Researcher: The target is a thiol-disulfide isomerase from Bacillales: MELTFYGRPNCALCDEGKRVLALAIEGTAVTINYINIEDDDFLHEKYMVMIPVVTKGEEVIQYGQLDYVTLVEAISS

The starting antibody Fv, numbered sequentially along each chain: VH: EVQLVESGGGLVQPGGSLRLSCAASEFTFSNFRMSWVRQAPGKGLEWVSVITGKGTTYYADSVKGRFTISRDNSKNTLYLQMNSLRAEDTGVYYCARDDNGILVYWGQGTLVTVSS VL: DIQMTQSPSSLSASVGDRVTITCQASQDIRIYLNWYQQKPGKAPKLLIFDADILQTGVPSRFSASGSGTDFTFTISSLQPEDIATYYCHQHYSDPSTFGQGTRLEIK

The two are predicted to dock like this:
């Protein structure tokens, strides 16, 4: 399974979100792609008020203040 | 899985030029920053350059003005044009996918030797 | 550019020992520091990112901590396969920079 984490540097919710996501994927084969939305004007416009955003493909799993249980459930389904 | 394969290394005289390539596969290339990192024989890692998905570039001072990073998103290929080569540019050159500063995926490296 | 200074430059330790490596940044880099392991003839391998987050698949004997300018990397019980050179790497700003490396040997 592959997930994508959209965020930026100097973003407290993004920093905490990476920690929560790391706990949720512990012991799994899940891989994470980390993307800085500042590198792409389209991504920046799409996600700037939502970050961090976790997606599976095009599906938004969770955004903003990431929740461990929600992430674990999305990985387990 | 993500794969990165460097090519174009070799022996070149001081003042010469080389163009390195990095073929990328198994991910959406245009979404990611890409970096070059080098390592002189018996020495540490030195970051060389990065290019963002939209083409913004940054260089280490040691190579600025001599090296040019570029990408062709239609070919999933990263490039490093190296001009005015010096003996201190000798080393293994790695390409890496740059996940917002996190370098998880690395190629195997290509050797550049700058010698008379 | 941000300078990264590792200590020690090399060390020898016995299997089972606790090993500690430090990295000092020339300015505040907050938490944006990674740790890599490199074995001879191979590309570096990410162990820890953003000061203390363990990369997937990395053994729990590896840990790290720190923020600001002072960072610490620890192997809680050294194993024979941990012979390598270890690098810290700041990604707070471009150009990013590596520490000079710490060569770890088993005695």
């Amino acid at each position: 399974m592959e997930l994508t984490f959209y965020g930026r540097p100097n973003c407290a919710l993004c920093d905490e979100g990476k920690r929560v996501l790391a706990l949720a994927i512990e012991g799994t084969a899940v891989t994470i792609n980390y993307i800085n939305i500042e590198d792409d004007d389209f991504l920046h416009e799409k996600y700037m008020v939502m970050i961090p955003v976790v997606t599976k493909g095009e599906e938004v799993i969770q955004y903003g203040q990431l929740d461990y249980v929600t992430l674990v459930e999305a990985i387990s389904s | 899985e993500v794969q990165l394969v460097e090519s174009g290394g070799g022996l070149v005289q001081p003042g010469g030029s080389l163009r390195l390539s990095c073929a990328a596969s198994e991910f959406t290339f245009s979404n990611f920053r890409m970096s070059w990192v080098r390592q002189a024989p018996g020495k540490g890692l030195e970051w060389v350059s990065v290019i963002t998905g939209k083409g913004t570039t940054y260089y280490a001072d040691s190579v600025k003005g001599r090296f040019t990073i570029s990408r062709d998103n239609s070919k999933n290929t990263l490039y490093l044009q190296m001009n005015s080569l010096r003996a201190e540019d000798t080393g293994v050159y790695y390409c890496a996918r740059d996940d917002n500063g996190i370098l998880v995926y690395w190629g195997q490296g290509t050797l550049v030797t700058v010698s008379s | 550019d941000i300078q990264m200074t590792q200590s020690p430059s090399s060390l020898s330790a016995s299997v089972g020992d606790r090993v500690t490596i430090t990295c000092q940044a020339s300015q505040d880099i907050r938490i944006y520091l990674n740790w890599y392991q490199q074995k001879p003839g191979k590309a570096p391998k990410l162990l820890i990112f953003d000061a203390d987050i363990l990369q997937t698949g990395v053994p729990s004997r590896f840990s790290a901590s720190g923020s600001g300018t002072d960072f610490t990397f620890t192997i809680s019980s050294l194993q024979p396969e941990d012979i390598a050179t270890y690098y810290c790497h700041q990604h707070y700003s471009d150009p990013s920079t590596f520490g000079q490396g710490t060569r770890l040997e088993i005695k």

Modeller: All structures and changes in binding here are predicted, not measured.

Researcher: Is binding worse or better with heavy K54Y and light R30D together?

Modeller: Far worse, by prediction. In the template, heavy Lys54 in CDR-H2 lies against target Asp39 and salt-bridges to Asp41, while light Arg30 in CDR-L1 hydrogen-bonds to target Asn10. The variant has no reliable placement. Losing positive charge near target aspartates may hurt, but neither mutation is isolated, and the template stays.

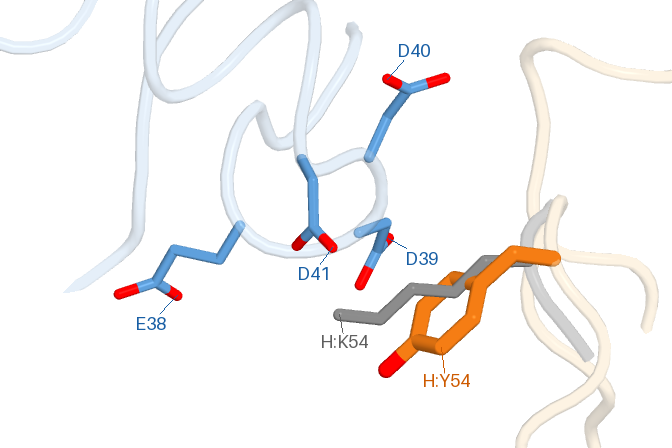
Heavy K54Y laid onto the template's pose near target Asp39 and Asp41, with the old side chain gray, the new one orange and target residues blue. Dashes in these pictures mark polar contacts in a single prediction; only those that persist from model to model count as bonds in the text.

Researcher: How would heavy F32Y change engagement with the target?

Modeller: It is predicted to weaken it. Tyrosine rests against target Asn33 and Ile35, as this CDR-H1 phenylalanine does. Heavy Lys54 gains contact with target Asp40, but heavy Arg33 loses its salt bridge to target Asp39, perhaps because the added hydroxyl shifts the loop.

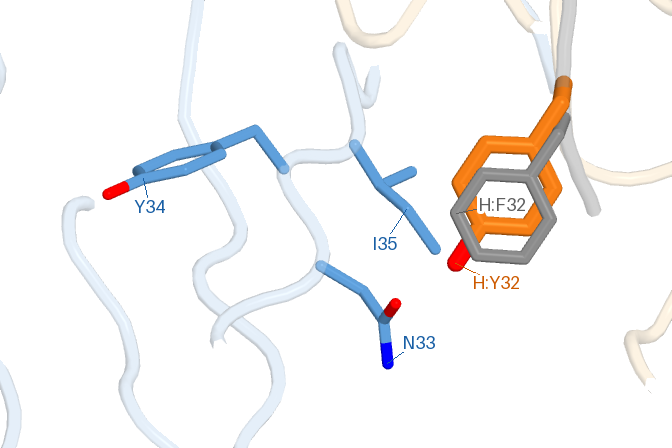
Heavy F32Y with target Asn33 and Ile35.

Researcher: Is the light R30K variant a weaker or stronger partner?

Modeller: Neither, as modelled, so Arg30 stays. Lysine keeps the hydrogen bond to target Asn10, suggesting that either long, positive donor serves. Elsewhere, light Asp50 comes close to the similarly charged target Asp15.

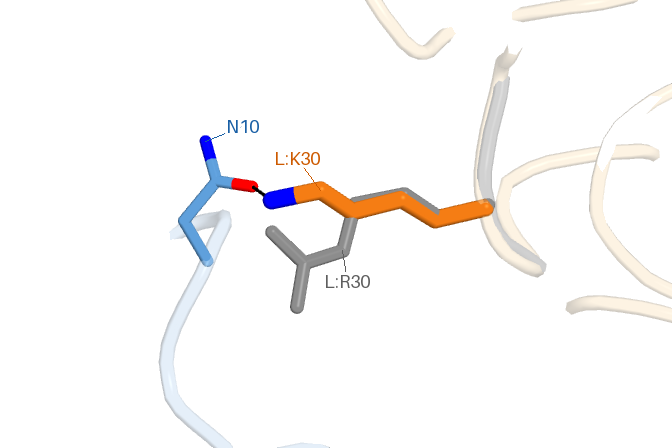
Light R30K with target Asn10.

Researcher: Do heavy D99P and I102T together undermine what the template does well?

Modeller: Yes, severely, in the prediction. Both original CDR-H3 residues lie against target Tyr34, and heavy Asp99 also hydrogen-bonds to its backbone. The variant finds no dependable binding position. Proline restricts the loop and cannot donate a hydrogen bond, while threonine offers less hydrophobic surface; either could be responsible.

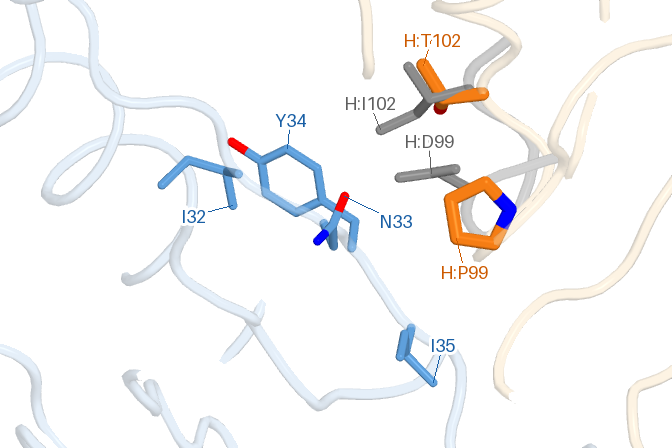
Heavy D99P and I102T near target Asn33, Tyr34 and Ile35.

Researcher: Explain briefly how light F49Y changes binding.

Modeller: It erodes predicted binding. This framework phenylalanine leans against target Tyr34, and tyrosine keeps that contact while adding a hydrogen bond to it. The contacts don't explain the loss, though burying a hydroxyl can cost more than its new bond repays.

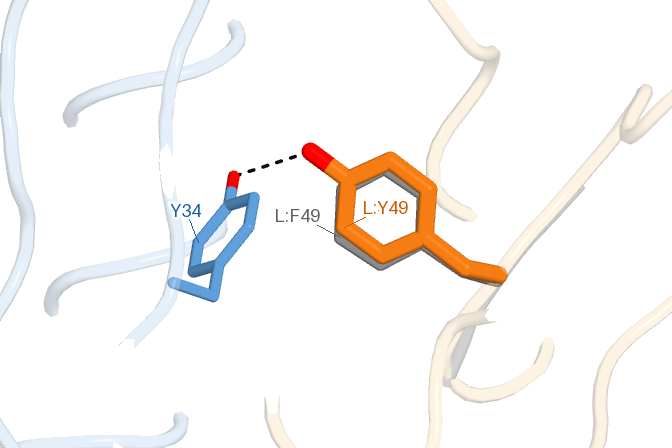
Light F49Y with target Tyr34.

Researcher: Is binding worse or better with light F49I?

Modeller: Neither; it is computed to be about the same, and Phe49 stays. Isoleucine still meets target Tyr34, so a nonpolar side chain seems sufficient without a ring. Meanwhile, heavy Lys54 trades its contacts with target Asp39 and Asp41 for a salt bridge to Asp40.

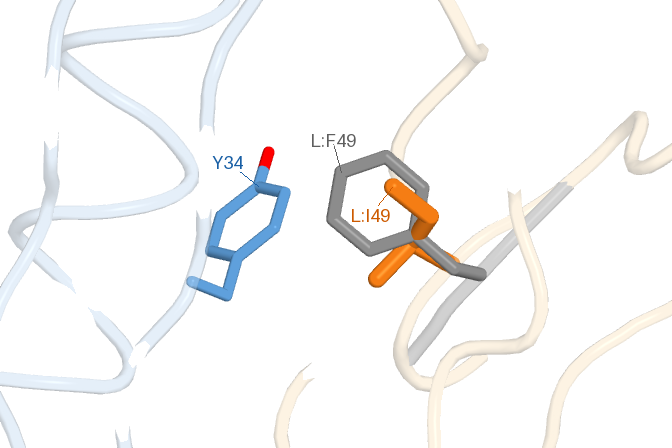
Light F49I with target Tyr34.

Researcher: How would heavy Y105E change engagement?

Modeller: It weakens engagement in the model. This CDR-H3 tyrosine only grazes target Thr31, and glutamate makes no lasting contact. The damage may be indirect: heavy Lys54 loses its salt bridge to target Asp41, and heavy Ile102 leaves target Tyr34.

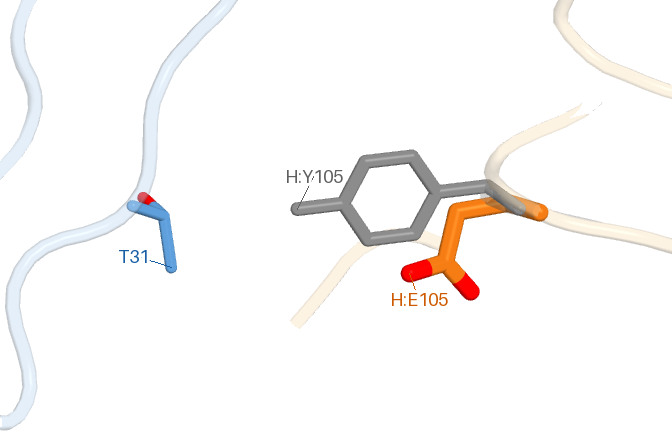
Heavy Y105E near target Thr31.

Researcher: Is the variant with heavy K54R and D98N a weaker or stronger partner?

Modeller: Stronger, the predictions suggest, and it becomes the template. Heavy Arg54 lies against target Asp40, in place of lysine's contacts with Asp39 and Asp41. Position 98 in CDR-H3 has no persistent target contact before or after. Arginine's broad charged group may suit this acidic patch, or removing a negative charge may help; the credit cannot be divided.

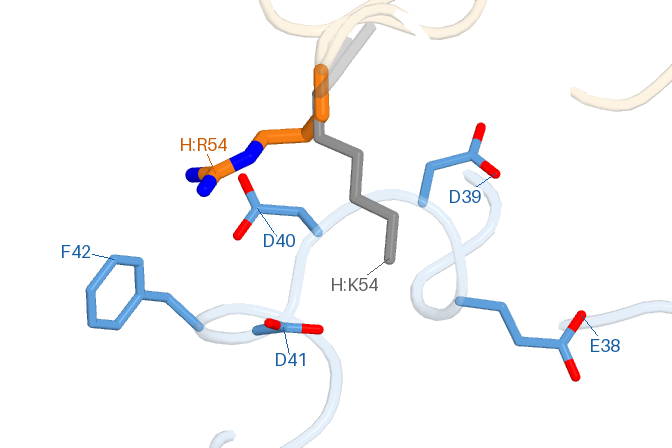
Heavy K54R with target Asp39, Asp40 and Asp41.

Researcher: Do heavy N31P and N100H together undermine the template?

Modeller: Yes, predicted binding falls. In CDR-H1, proline settles against target Ile35, which asparagine only brushes. In CDR-H3, heavy Asn100 touches and hydrogen-bonds to target Asn36. Histidine gives up that bond but spreads across target Gly7, Arg8, Pro9, Tyr34 and Asn36, hydrogen-bonding to Lys18 and the Arg8 backbone. These richer contacts don't explain the decline, and neither mutation can be blamed alone.

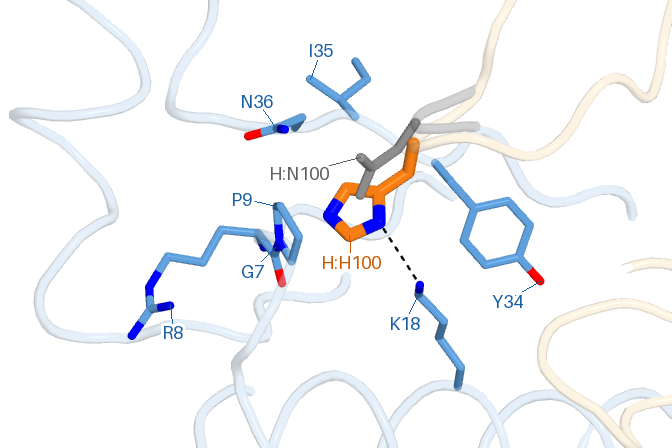
Heavy N100H with target Arg8, Pro9, Lys18, Tyr34 and Asn36.

Researcher: How does heavy N100L alone change binding?

Modeller: It boosts predicted binding, and this design is the new template. Leucine gives up the hydrogen bond to target Asn36 but nestles among target Phe5, Arg8, Pro9, Tyr34, Ile35 and Asn36. Covering these rings and other nonpolar surfaces probably outweighs the lost bond. Heavy Asn31 also settles against target Ile35, while heavy Ile102 leaves target Tyr34.

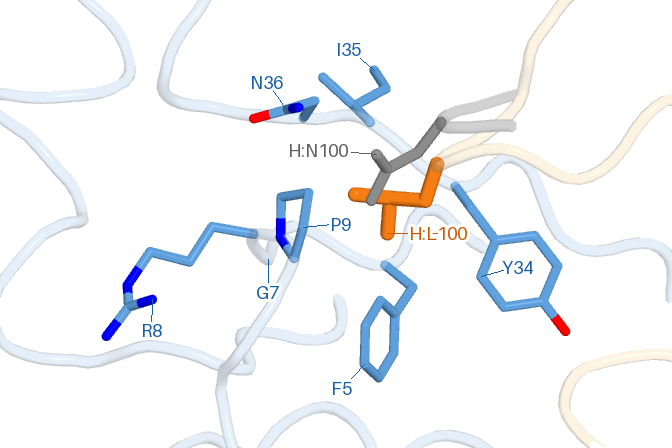
Heavy N100L with target Phe5, Arg8, Pro9, Tyr34, Ile35 and Asn36.

Researcher: Is binding worse or better with heavy R33K and light D50S?

Modeller: Much worse, as computed. In the template, heavy Arg33 in CDR-H1 salt-bridges to target Asp39, and light Asp50 in CDR-L2 to target Lys18. The variant cannot be placed with confidence. Serine removes one charge pairing and lysine may not reproduce the other, but their separate effects are unknown.

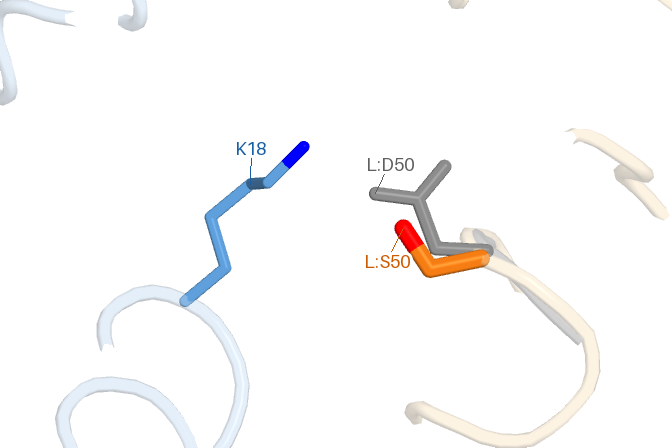
Light D50S laid onto the template's pose near target Lys18.

Researcher: How would heavy R97S change engagement?

Modeller: It is expected to weaken it greatly. Heavy Arg97, at the base of CDR-H3, hydrogen-bonds to target Asn33, which the short serine does not reach. Heavy Asp99 also loses its bond to the target Tyr34 backbone, and heavy Leu100 leaves target Pro9. The arginine probably helps position the whole loop.

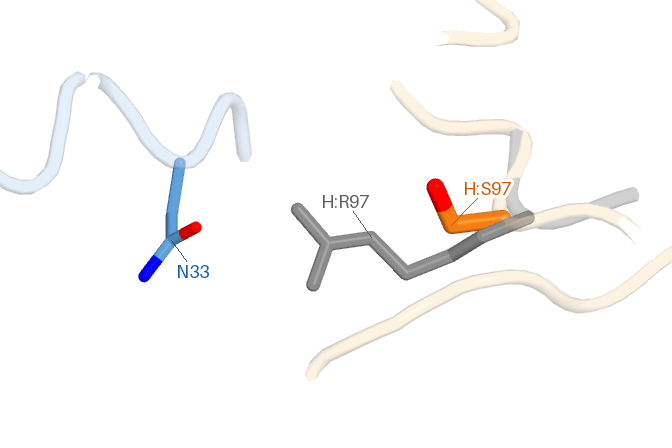
Heavy R97S with target Asn33.

Researcher: Is the heavy G101D variant a weaker or stronger partner?

Modeller: Weaker, it appears from the model. This CDR-H3 glycine has no regular target contact, whereas aspartate touches target Pro9. Neighbouring heavy Leu100 gains contact with target Lys18 and a backbone hydrogen bond to Tyr34, but loses Phe5, Pro9 and Ile35. The added side chain seems to push leucine out of its hydrophobic seat.

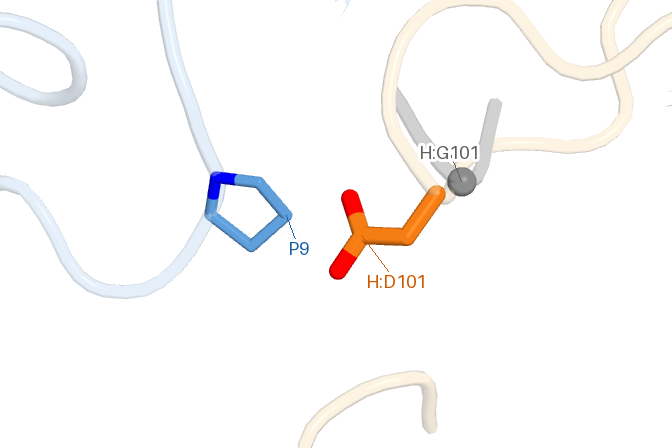
Heavy G101D with target Pro9.

Researcher: Does light D50E undermine what the template does well?

Modeller: Yes, by prediction. Like aspartate, glutamate salt-bridges to target Lys18 and sits near the negative target Asp15, and it adds close contact with Lys18. The contacts offer no clear cause, though a longer acid may be harder to accommodate between those charges.

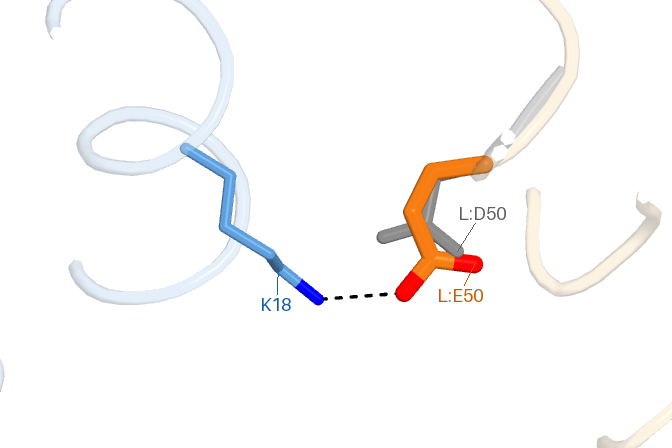
Light D50E with target Lys18.

Researcher: Explain briefly how light Y32I changes binding.

Modeller: It sharply erodes predicted binding. This CDR-L1 tyrosine lies against target Asn10 and Asp15, hydrogen-bonding to Asp15 and the Asn10 backbone. Isoleucine makes neither bond and only skims Asp15. A new salt bridge from light Arg30 to target Asp15 apparently cannot compensate.

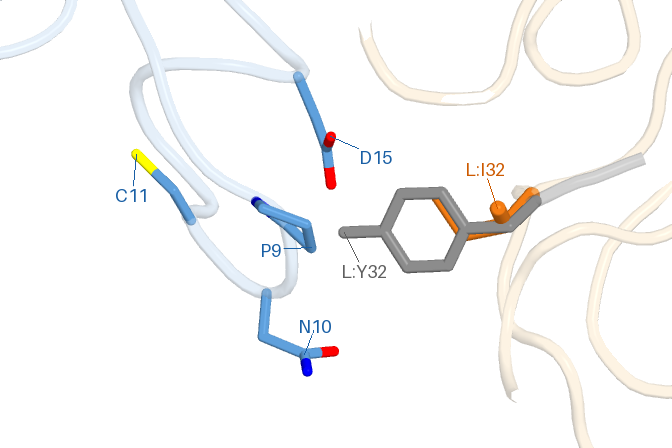
Light Y32I with target Asn10 and Asp15.

Researcher: Is binding worse or better with light Y32N?

Modeller: Worse than the template, in the prediction. Asparagine can form hydrogen bonds, yet holds no contact with the target, although heavy Leu100 picks up target Gly7. Taken with isoleucine, this suggests the site needs tyrosine's combination of reach, flat surface and hydroxyl.

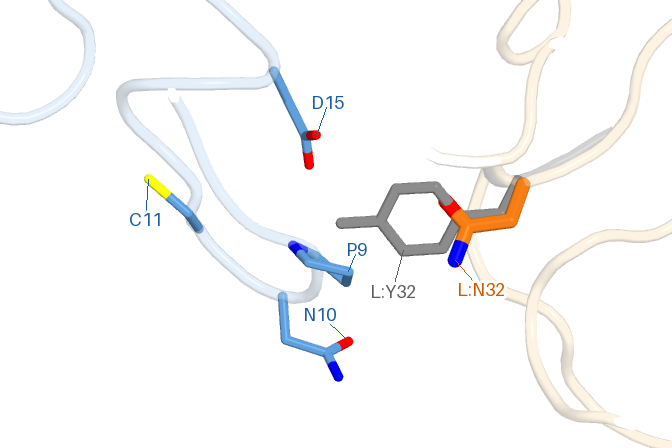
Light Y32N with target Asn10 and Asp15.

Researcher: How would light P95V change engagement?

Modeller: It strengthens modelled engagement, so it joins the template. Neither proline nor valine at this CDR-L3 position keeps contact with the target. Elsewhere, heavy Arg54 gains a hydrogen bond to the target Glu38 backbone, and heavy Leu100 reaches target Gly7. Any benefit is presumably indirect, perhaps through loop shape or how the heavy and light chains sit together.

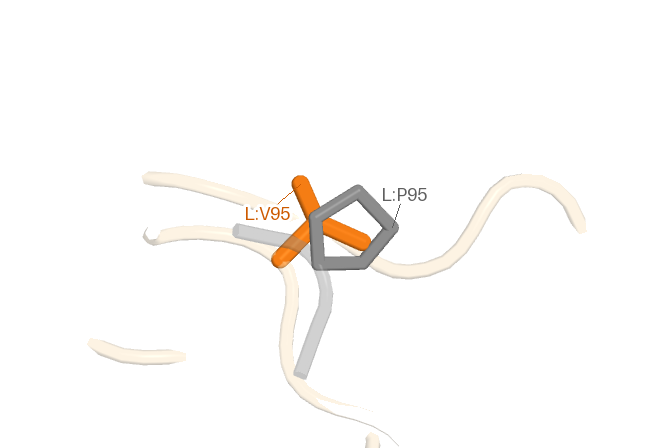
Light P95V, with no target residue close enough to be drawn.

Researcher: Is the heavy N31R variant a weaker or stronger partner?

Modeller: Apparently neither, as predicted, so Asn31 stays. Arginine keeps the contact with target Ile35 and extends to Leu43, but finds no salt bridge or hydrogen bond. The extra touch seems to add little.

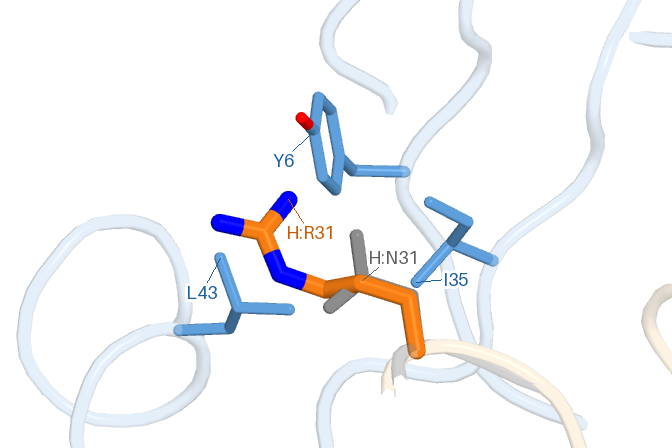
Heavy N31R with target Ile35 and Leu43.

Researcher: Which design is best overall?

Modeller: The one carrying heavy K54R, D98N and N100L with light P95V. It is predicted to bind far better than the start, with a confidently modelled interface.

Its sequence: VH: EVQLVESGGGLVQPGGSLRLSCAASEFTFSNFRMSWVRQAPGKGLEWVSVITGRGTTYYADSVKGRFTISRDNSKNTLYLQMNSLRAEDTGVYYCARNDLGILVYWGQGTLVTVSS VL: DIQMTQSPSSLSASVGDRVTITCQASQDIRIYLNWYQQKPGKAPKLLIFDADILQTGVPSRFSASGSGTDFTFTISSLQPEDIATYYCHQHYSDVSTFGQGTRLEIK

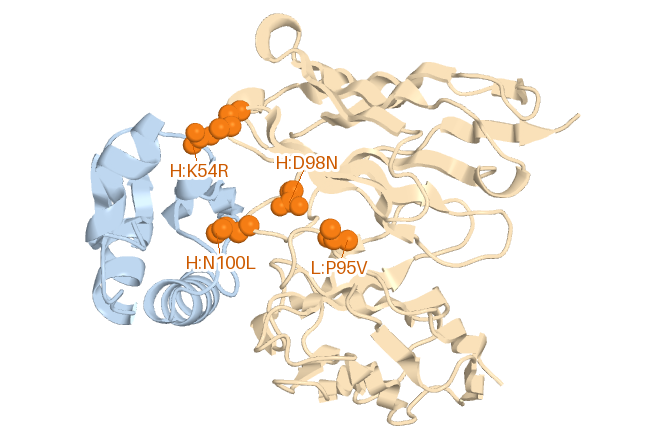
The final complex, with the target pale blue, the binder pale orange and side chains that differ from the start as orange spheres.

Researcher: What does this target want from a binder?

Modeller: The predictions favor a hydrophobic centre flanked by matched polar contacts. Heavy Leu100 covers the surface around target Phe5, Pro9, Tyr34 and Ile35, with glycine beside it at heavy 101. Along the target strand, heavy Arg97 hydrogen-bonds to Asn33, heavy Asp99 holds the Tyr34 backbone, and heavy Phe32 rests against Asn33 and Ile35.

Positive side chains appear to suit the target's acidic stretch: in the best design, heavy Arg33 pairs with Asp39 and heavy Arg54 with Asp41. The target helix takes short acids, with light Asp50 and Asp52 meeting Lys18 and Arg19, and light Ile53 lying against both. Light Tyr32 bridges target Asn10 and Asp15, while light 30 accepts arginine or lysine. Heavy Asn98, favored only together with Arg54, and light Val95 make no lasting target contact.

The predictions argue against shortening heavy Arg97 or light Tyr32, adding hydroxyls to heavy Phe32 or light Phe49, lengthening light Asp50, and placing acids at heavy 101 or 105. Extra contacts alone are a poor guide, since several designs gain them with no predicted improvement.